Engineer: The target is an HPF/RaiA family ribosome-associated protein from a Gammaproteobacteria bacterium, with this sequence: MQIHVKVPSPAMARRIEQLTRFYLTGLISETGDVRISLESVHDRLGSLLCRCRVAAVGIVVEETQGDPVLATTRALDRTVRTLRRGRVPGQFRRTL

The starting binder is a nanobody of 118 residues: QVQLVESGGGLVQAGGSLRLSCAASGSIFSLYDMGWYRQAPGKQRDFLAVIFVDGVTFYADSVKGRFTISRDNAKNTAYLQMNSLKVEDTAVYYCAAIDSDSNKRAYWGQGTQVTVSS

In silico complex, binder last:
Amino acid sequence: MQIHVKVPSPAMARRIEQLTRFYLTGLISETGDVRISLESVHDRLGSLLCRCRVAAVGIVVEETQGDPVLATTRALDRTVRTLRRGRVPGQFRRTL
Amino acid sequence: QVQLVESGGGLVQAGGSLRLSCAASGSIFSLYDMGWYRQAPGKQRDFLAVIFVDGVTFYADSVKGRFTISRDNAKNTAYLQMNSLKVEDTAVYYCAAIDSDSNKRAYWGQGTQVTVSS
């Protein structure tokens, strides 16, 4: 799986790539593309929030939270759940 | 090639605790990020937790606050401490290793059964 990361810093980019790999291992093929981004946004009241967007295998998930770690892990959790709905129950999938 | 063997599974009553171990051999353990996964009968495999080579950890929402991942590089072992166990935690538990630099592939253990009775 190829992971494309768009985040504010190189240290954050490496961490987000590693985390995405652990969450999605076994769900995305070795040739599959994953795009993940983290950006700052403001709500209607001007509060600073973090938005994480995950795009993979024809699905897009967005999570907006006050904390960037929470936004990332919730976006990844929802991505995993969405990918599982497209699979046959009882299959064990190995990653190569 | 890294080889992984899980241990510490068994039968436990709900509310109880277990500690799983993942012993690694055949490669330099300190270069691997370590994860725990589980698979219940008839279900797909679930990610649970990761511990990176620098000791930073992350948890899936379903186990946050109840499970703790750790590692001991001197013993070439990763651990999963599982507390406040529920019947829905019943599964085969797998450890995984991914080289922190190459990311080429995951290596898997054979799994250890955890059964939580009510």

How does it sit on the target?

Analyst: All structures and binding outcomes here are computed predictions, and none is an experimental measurement. Residues are numbered sequentially along each chain, without an antibody scheme.

The nanobody covers a mostly helical surface. Binder D33, F47, V50 and I98 gather around target F22, whose backbone hydrogen-bonds to binder Y37. In CDR2, F52 and F58 lie against target R15 and L19, while D54 forms a salt bridge with that arginine. Framework D46 pairs with target R84.

Engineer: What happens when the binder takes F52R and S100T?

Analyst: F52 rests on target R15, Q18 and L19, and S100 in CDR3 grazes Q18. The mutant ranks far worse than the start and has no reliable placement on the target. An arginine beside target R15 probably trades aromatic packing for charge repulsion, although S100T may contribute too.

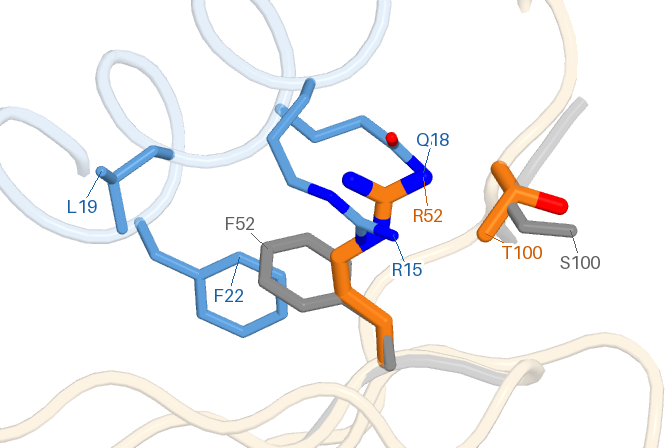
F52R and S100T are overlaid on the earlier pose, with old side chains gray, new ones orange, and target R15, Q18, L19 and F22 blue. These views use one predicted model apiece and draw its polar contacts as dashes; the text counts only contacts that most of the models share.

Engineer: What about G35V with F58V?

Analyst: G35 in CDR1 just reaches target F22, and F58 contacts target R15, L19 and V69. Predicted binding is much weaker, and no dependable complex emerges. Valine may crowd the space at 35 while leaving a gap at 58, but the effects cannot be separated. The start remains the current lead.

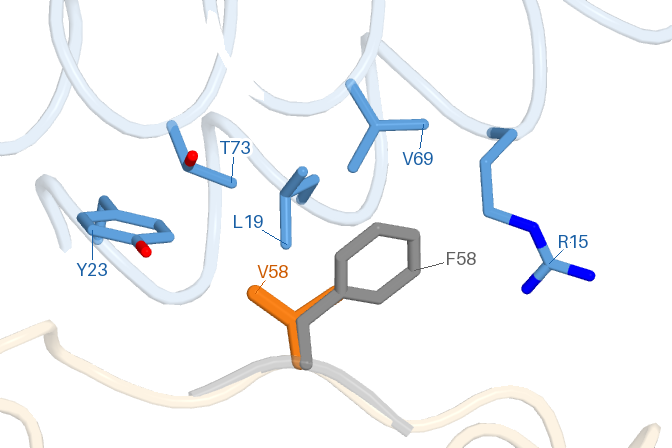
F58V is overlaid on the earlier pose beside target R15, L19, Y23, V69 and T73.

Engineer: How do L31D and I98L fare together?

Analyst: L31 in CDR1 has no consistent target contact, while I98 in CDR3 lies against target R21 and F22. This mutant ranks better and becomes the current lead, so both mutations carry forward. L98 keeps those partners and adds target Q18, and D31 still has no regular partner. Leucine branches farther from the backbone and may fit the helix more closely, though neither mutation is tested alone.

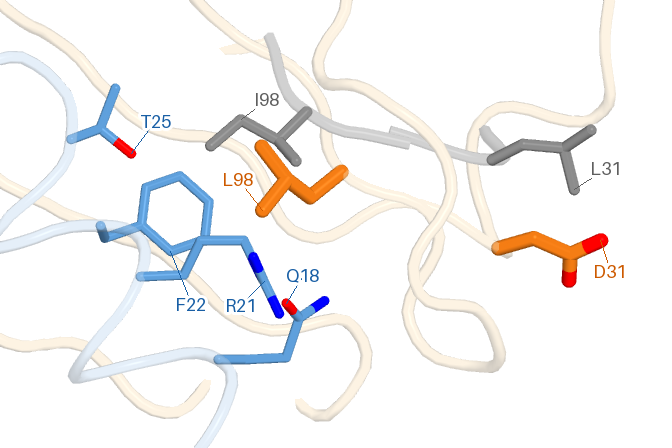
I98L and L31D are shown with target Q18, R21, F22 and T25.

Engineer: And F52W with L98F on that lead?

Analyst: F52 covers target R15, Q18 and L19, and L98 meets Q18, R21 and F22. The pair ranks far worse, leaving the binding geometry uncertain. Both mutations enlarge side chains already pressed against the same helix, so crowding is a plausible cause.

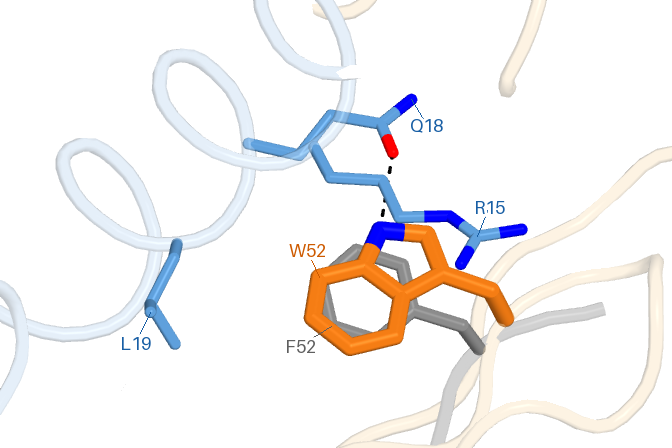
F52W is shown with target R15, Q18 and L19.

Engineer: What does V50L do alone?

Analyst: V50 in CDR2 sits against target F22. With leucine, predicted binding is far weaker, and the nanobody cannot be placed with confidence. The side chain is still hydrophobic and only one carbon larger, which suggests that the space beside F22 is tightly restricted in size or shape.

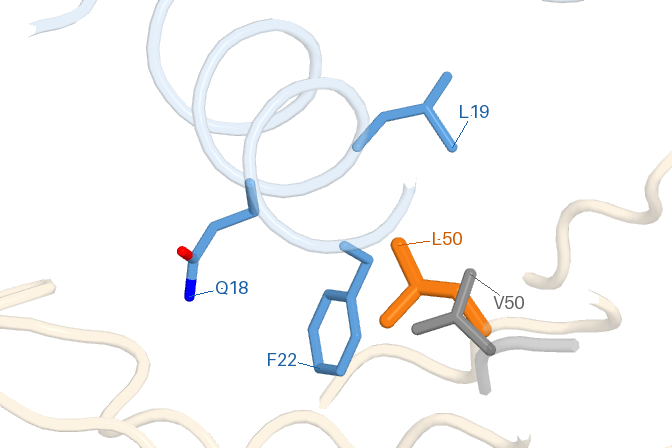
V50L is shown with target Q18, L19 and F22.

Engineer: And V56F?

Analyst: V56, also in CDR2, leans on target R15. The mutant ranks far below the current lead. F56 keeps R15 and reaches target V69, but binder Y59 loses its backbone hydrogen bond to target Y23, and binder D61 and W108 lose contact with target D77 and T25, respectively. The ring may shift the nanobody, gaining a local contact at the expense of distant ones.

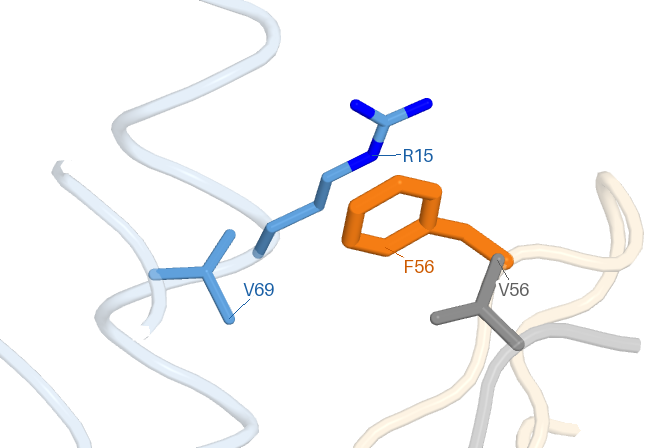
V56F is shown with target R15 and V69.

Engineer: What comes of D99F and D101E in CDR3?

Analyst: D99 makes a backbone hydrogen bond to target Q18, and D101 brushes target R14. Predicted binding is stronger, and both mutations join the current lead. F99 retains the backbone bond, while E101 has no persistent contact in this model. Elsewhere, binder N103 gains contact with target R21, and binder Q44 loses target R87. The direct contacts do not explain the gain; a change in how the loop sits is one possibility.

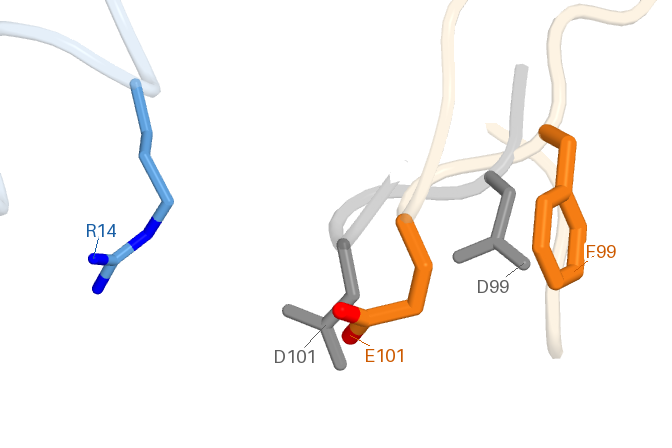
D99F and D101E are shown with target R14.

Engineer: How does A106M compare?

Analyst: A106 in CDR3 makes no sustained contact with the target. The mutant ranks better and takes over as the current lead. M106 reaches target F22 and T25, so its long, flexible side chain probably extends the hydrophobic patch across a gap that alanine cannot span. Here the gain belongs to a single mutation.

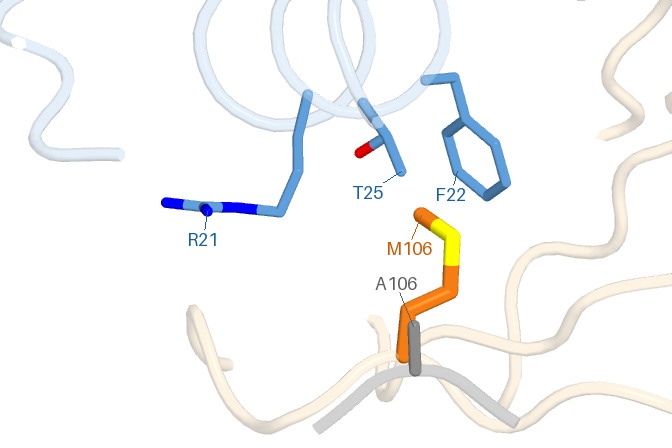
A106M is shown with target R21, F22 and T25.

Engineer: What about M34P and E101Y?

Analyst: M34 in CDR1 has only glancing contact with target F22. In the current lead, E101 now forms a salt bridge with target R14. Predicted binding is weaker for this pair. P34 still skims F22, and Y101 only brushes R14. Losing the charge pair is a likely cost, and proline may also strain the CDR1 backbone.

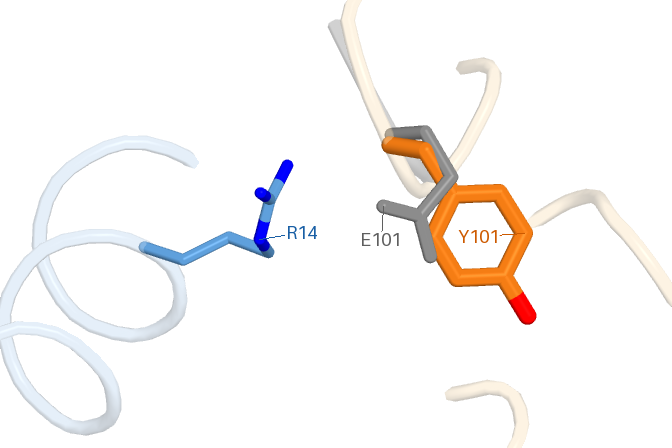
E101Y is shown with target R14.

Engineer: Suppose F58R is combined with L98I.

Analyst: F58 now lies on target L19, V69 and T73, and L98 on Q18, R21 and F22. The mutant ranks far worse and docks differently. R58 meets target G26 and L27, close to the like charge of R84, while I98 contacts target F22 and Y23. Isoleucine at 98 is compatible with the starting pose, so suspicion falls mainly on putting a charge where a ring covers a largely nonpolar patch.

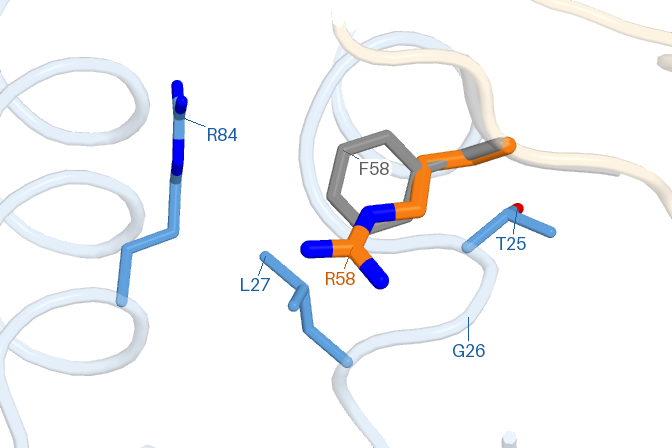
F58R is shown with target T25, G26, L27 and R84, with the old binder overlaid on the new pose.

Engineer: What do M34W and G35Y give?

Analyst: Both original residues make only faint contact with target F22. Predicted binding is much weaker, with no trustworthy arrangement of the two proteins. Position 34 usually points into a nanobody's core, so tryptophan could disturb the fold. Tyrosine at 35 could take up room that F22 needs, as valine might, but neither replacement of G35 occurs alone.

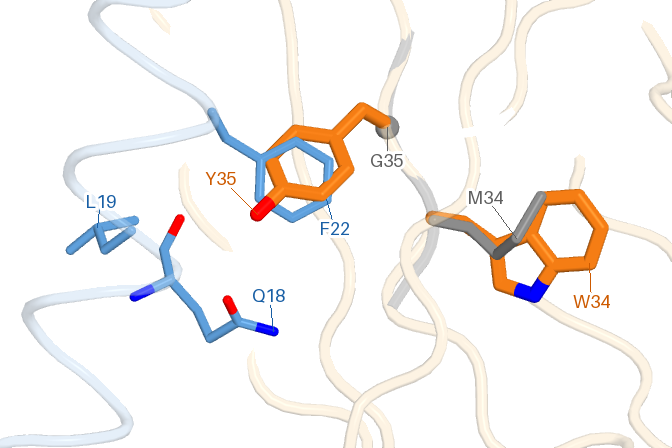
G35Y and M34W are overlaid on the earlier pose beside target Q18, L19 and F22.

Engineer: How about V50I with N103R?

Analyst: V50 contacts target F22, while N103 in CDR3 hydrogen-bonds to target E17 and rests against R21. This mutant ranks worse. I50 still meets F22, but R103 holds neither of asparagine's partners. Arginine may be too long to pair with E17, or be repelled by R21, and the added bulk at 50 may also cost something.

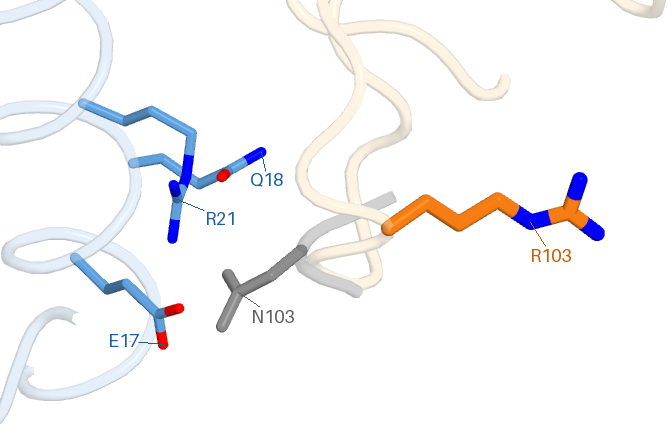
N103R is shown with target E17, Q18 and R21.

Engineer: And D33Y with E101D?

Analyst: D33 in CDR1 hydrogen-bonds to target Q18 and touches F22, and E101 pairs with target R14. The ranking is far worse, and the pose is too uncertain to read contacts from. Tyrosine probably cannot reproduce the short polar link at 33, and the shorter aspartate may struggle to reach R14. Either could matter.

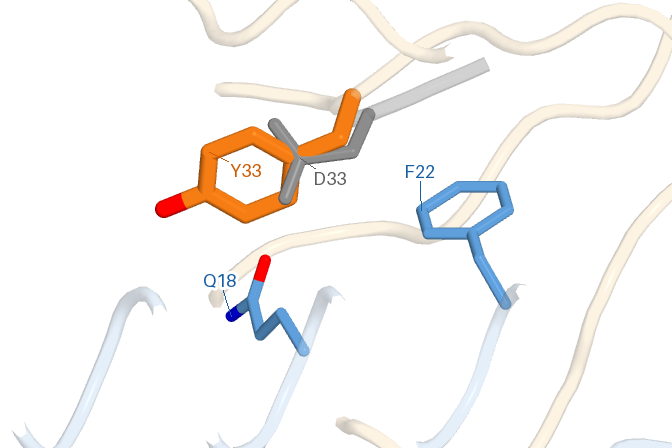
D33Y is shown with target Q18 and F22.

Engineer: What is the result of V56H and S100D?

Analyst: V56 lies against target R15, and S100 lightly contacts target R14 and Q18. Predicted binding is far weaker, without a convincing docked position, so there are no contacts to explain it. Together with V56F, it suggests that rings fit poorly at 56, though the new charge at 100 could also unsettle CDR3.

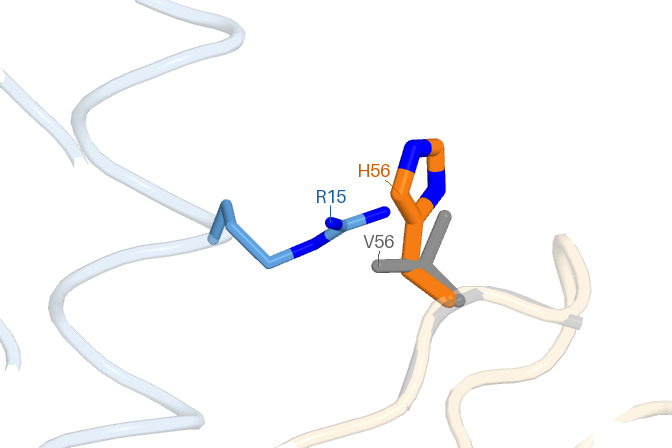
V56H is overlaid on the earlier pose beside target R15.

Engineer: What does F52E do by itself?

Analyst: F52 spans target R15, Q18 and L19. The mutant ranks far worse. E52 forms a salt bridge with R15, but the ring's packing is gone, and binder D54 and V56 both lose that arginine. Binder R45 also loses its backbone hydrogen bond to target R84. New contacts from binder Q44, S102 and M106 to target L27, R14 and R21, respectively, do not compensate. Glutamate seems to displace an existing charge partner while giving up hydrophobic coverage.

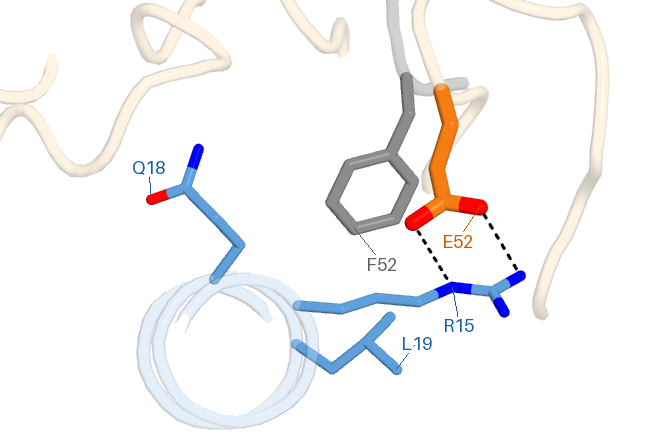
F52E is shown with target R15, Q18 and L19.

Engineer: And V50F paired with N103R?

Analyst: V50 touches target F22, and N103 engages target E17 and R21. Predicted binding is much weaker, and no credible pose remains. The same N103R with isoleucine at 50 gives a smaller loss, so the extra damage points to phenylalanine, which likely overfills the space beside F22.

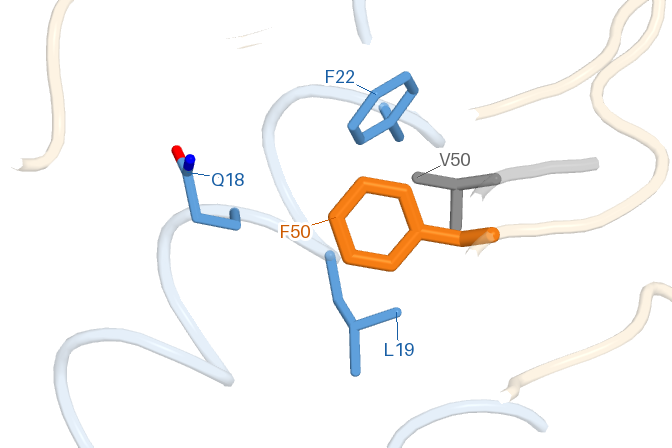
V50F is shown with target Q18, L19 and F22.

Engineer: Where does F99L rank?

Analyst: F99 hydrogen-bonds to target Q18 through its backbone. The mutant ranks about the same, so the current lead keeps phenylalanine. L99 preserves the bond, and binder E101 gains some packing against target R14. A backbone interaction can survive a side-chain swap, which probably explains the tolerance.

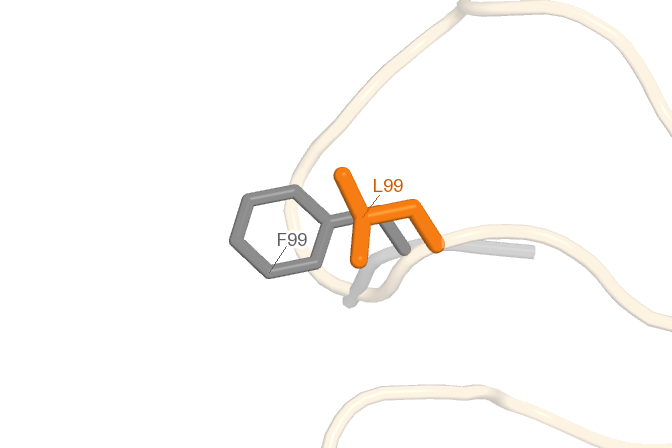
F99L is shown with no target residue near enough to draw.

Engineer: What about L98Y with N103L?

Analyst: L98 contacts target Q18, R21 and F22, and N103 meets target E17 and R21. Predicted binding is weaker. Y98 hydrogen-bonds to R21 and lies against R21 and F22 but drops Q18, while L103 has no lasting contact. The backbone bonds from binder F99 to target Q18 and binder R45 to target R84 disappear, although binder Y37 gains target T25 and binder Q44 gains target L27. Tyrosine may displace the loop, and leucine's side chain cannot hydrogen-bond to E17.

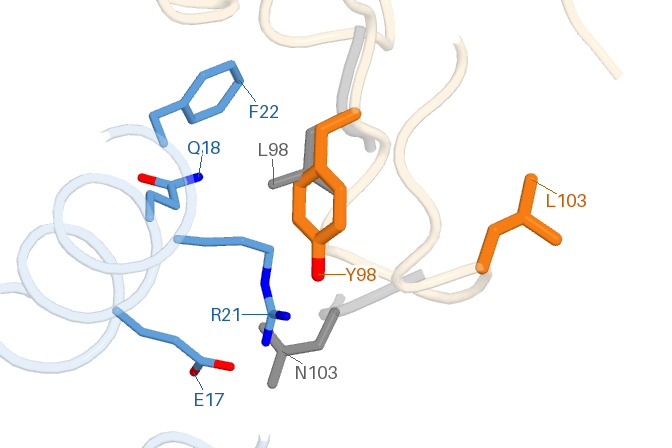
L98Y and N103L are shown with target E17, Q18, R21 and F22.

Engineer: Which design is best overall?

Analyst: It is the one carrying L31D, I98L, D99F, D101E and A106M, which ranks far better than the start and has a confidently predicted interface. Its sequence is: QVQLVESGGGLVQAGGSLRLSCAASGSIFSDYDMGWYRQAPGKQRDFLAVIFVDGVTFYADSVKGRFTISRDNAKNTAYLQMNSLKVEDTAVYYCAALFSESNKRMYWGQGTQVTVSS

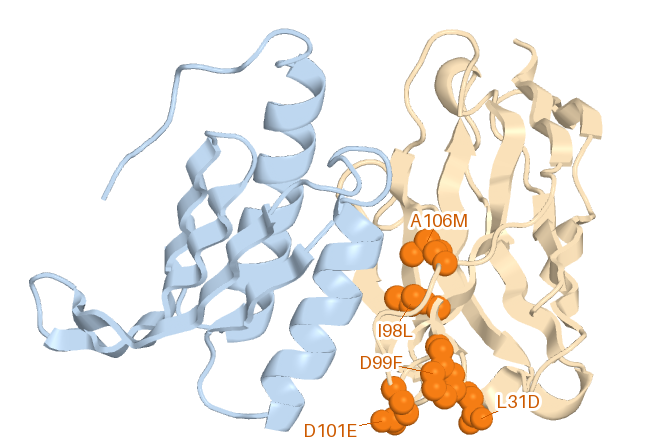
The whole final complex is shown with the target pale blue, the binder pale orange, and side chains that differ from the start as orange spheres.

Engineer: What does this target want from a binder?

Analyst: The predictions favor a close, largely hydrophobic fit around target F22: binder Y37 and F47, a compact valine at 50, leucine at 98 and a long methionine at 106. They also favor phenylalanines at binder 52 and 58, covering target L19 and its neighbors, with a small valine at 56.

Around that center, the favored design pairs binder D46, D54 and E101 with target R84, R15 and R14, respectively. Short polar side chains at binder 33 and 103 hydrogen-bond to target Q18 and E17. Binder position 99 bonds through its backbone and accepts either phenylalanine or leucine.

The predictions argue most directly against extra bulk at 50 or 56 and against replacing F52 with glutamate. Paired mutations, which are less conclusive, also caution against enlarging positions 33 to 35, putting rings at 98, or replacing F58 or N103. A new contact is best sought where there appears to be spare room, as at 106, and where the existing interface can stay in place.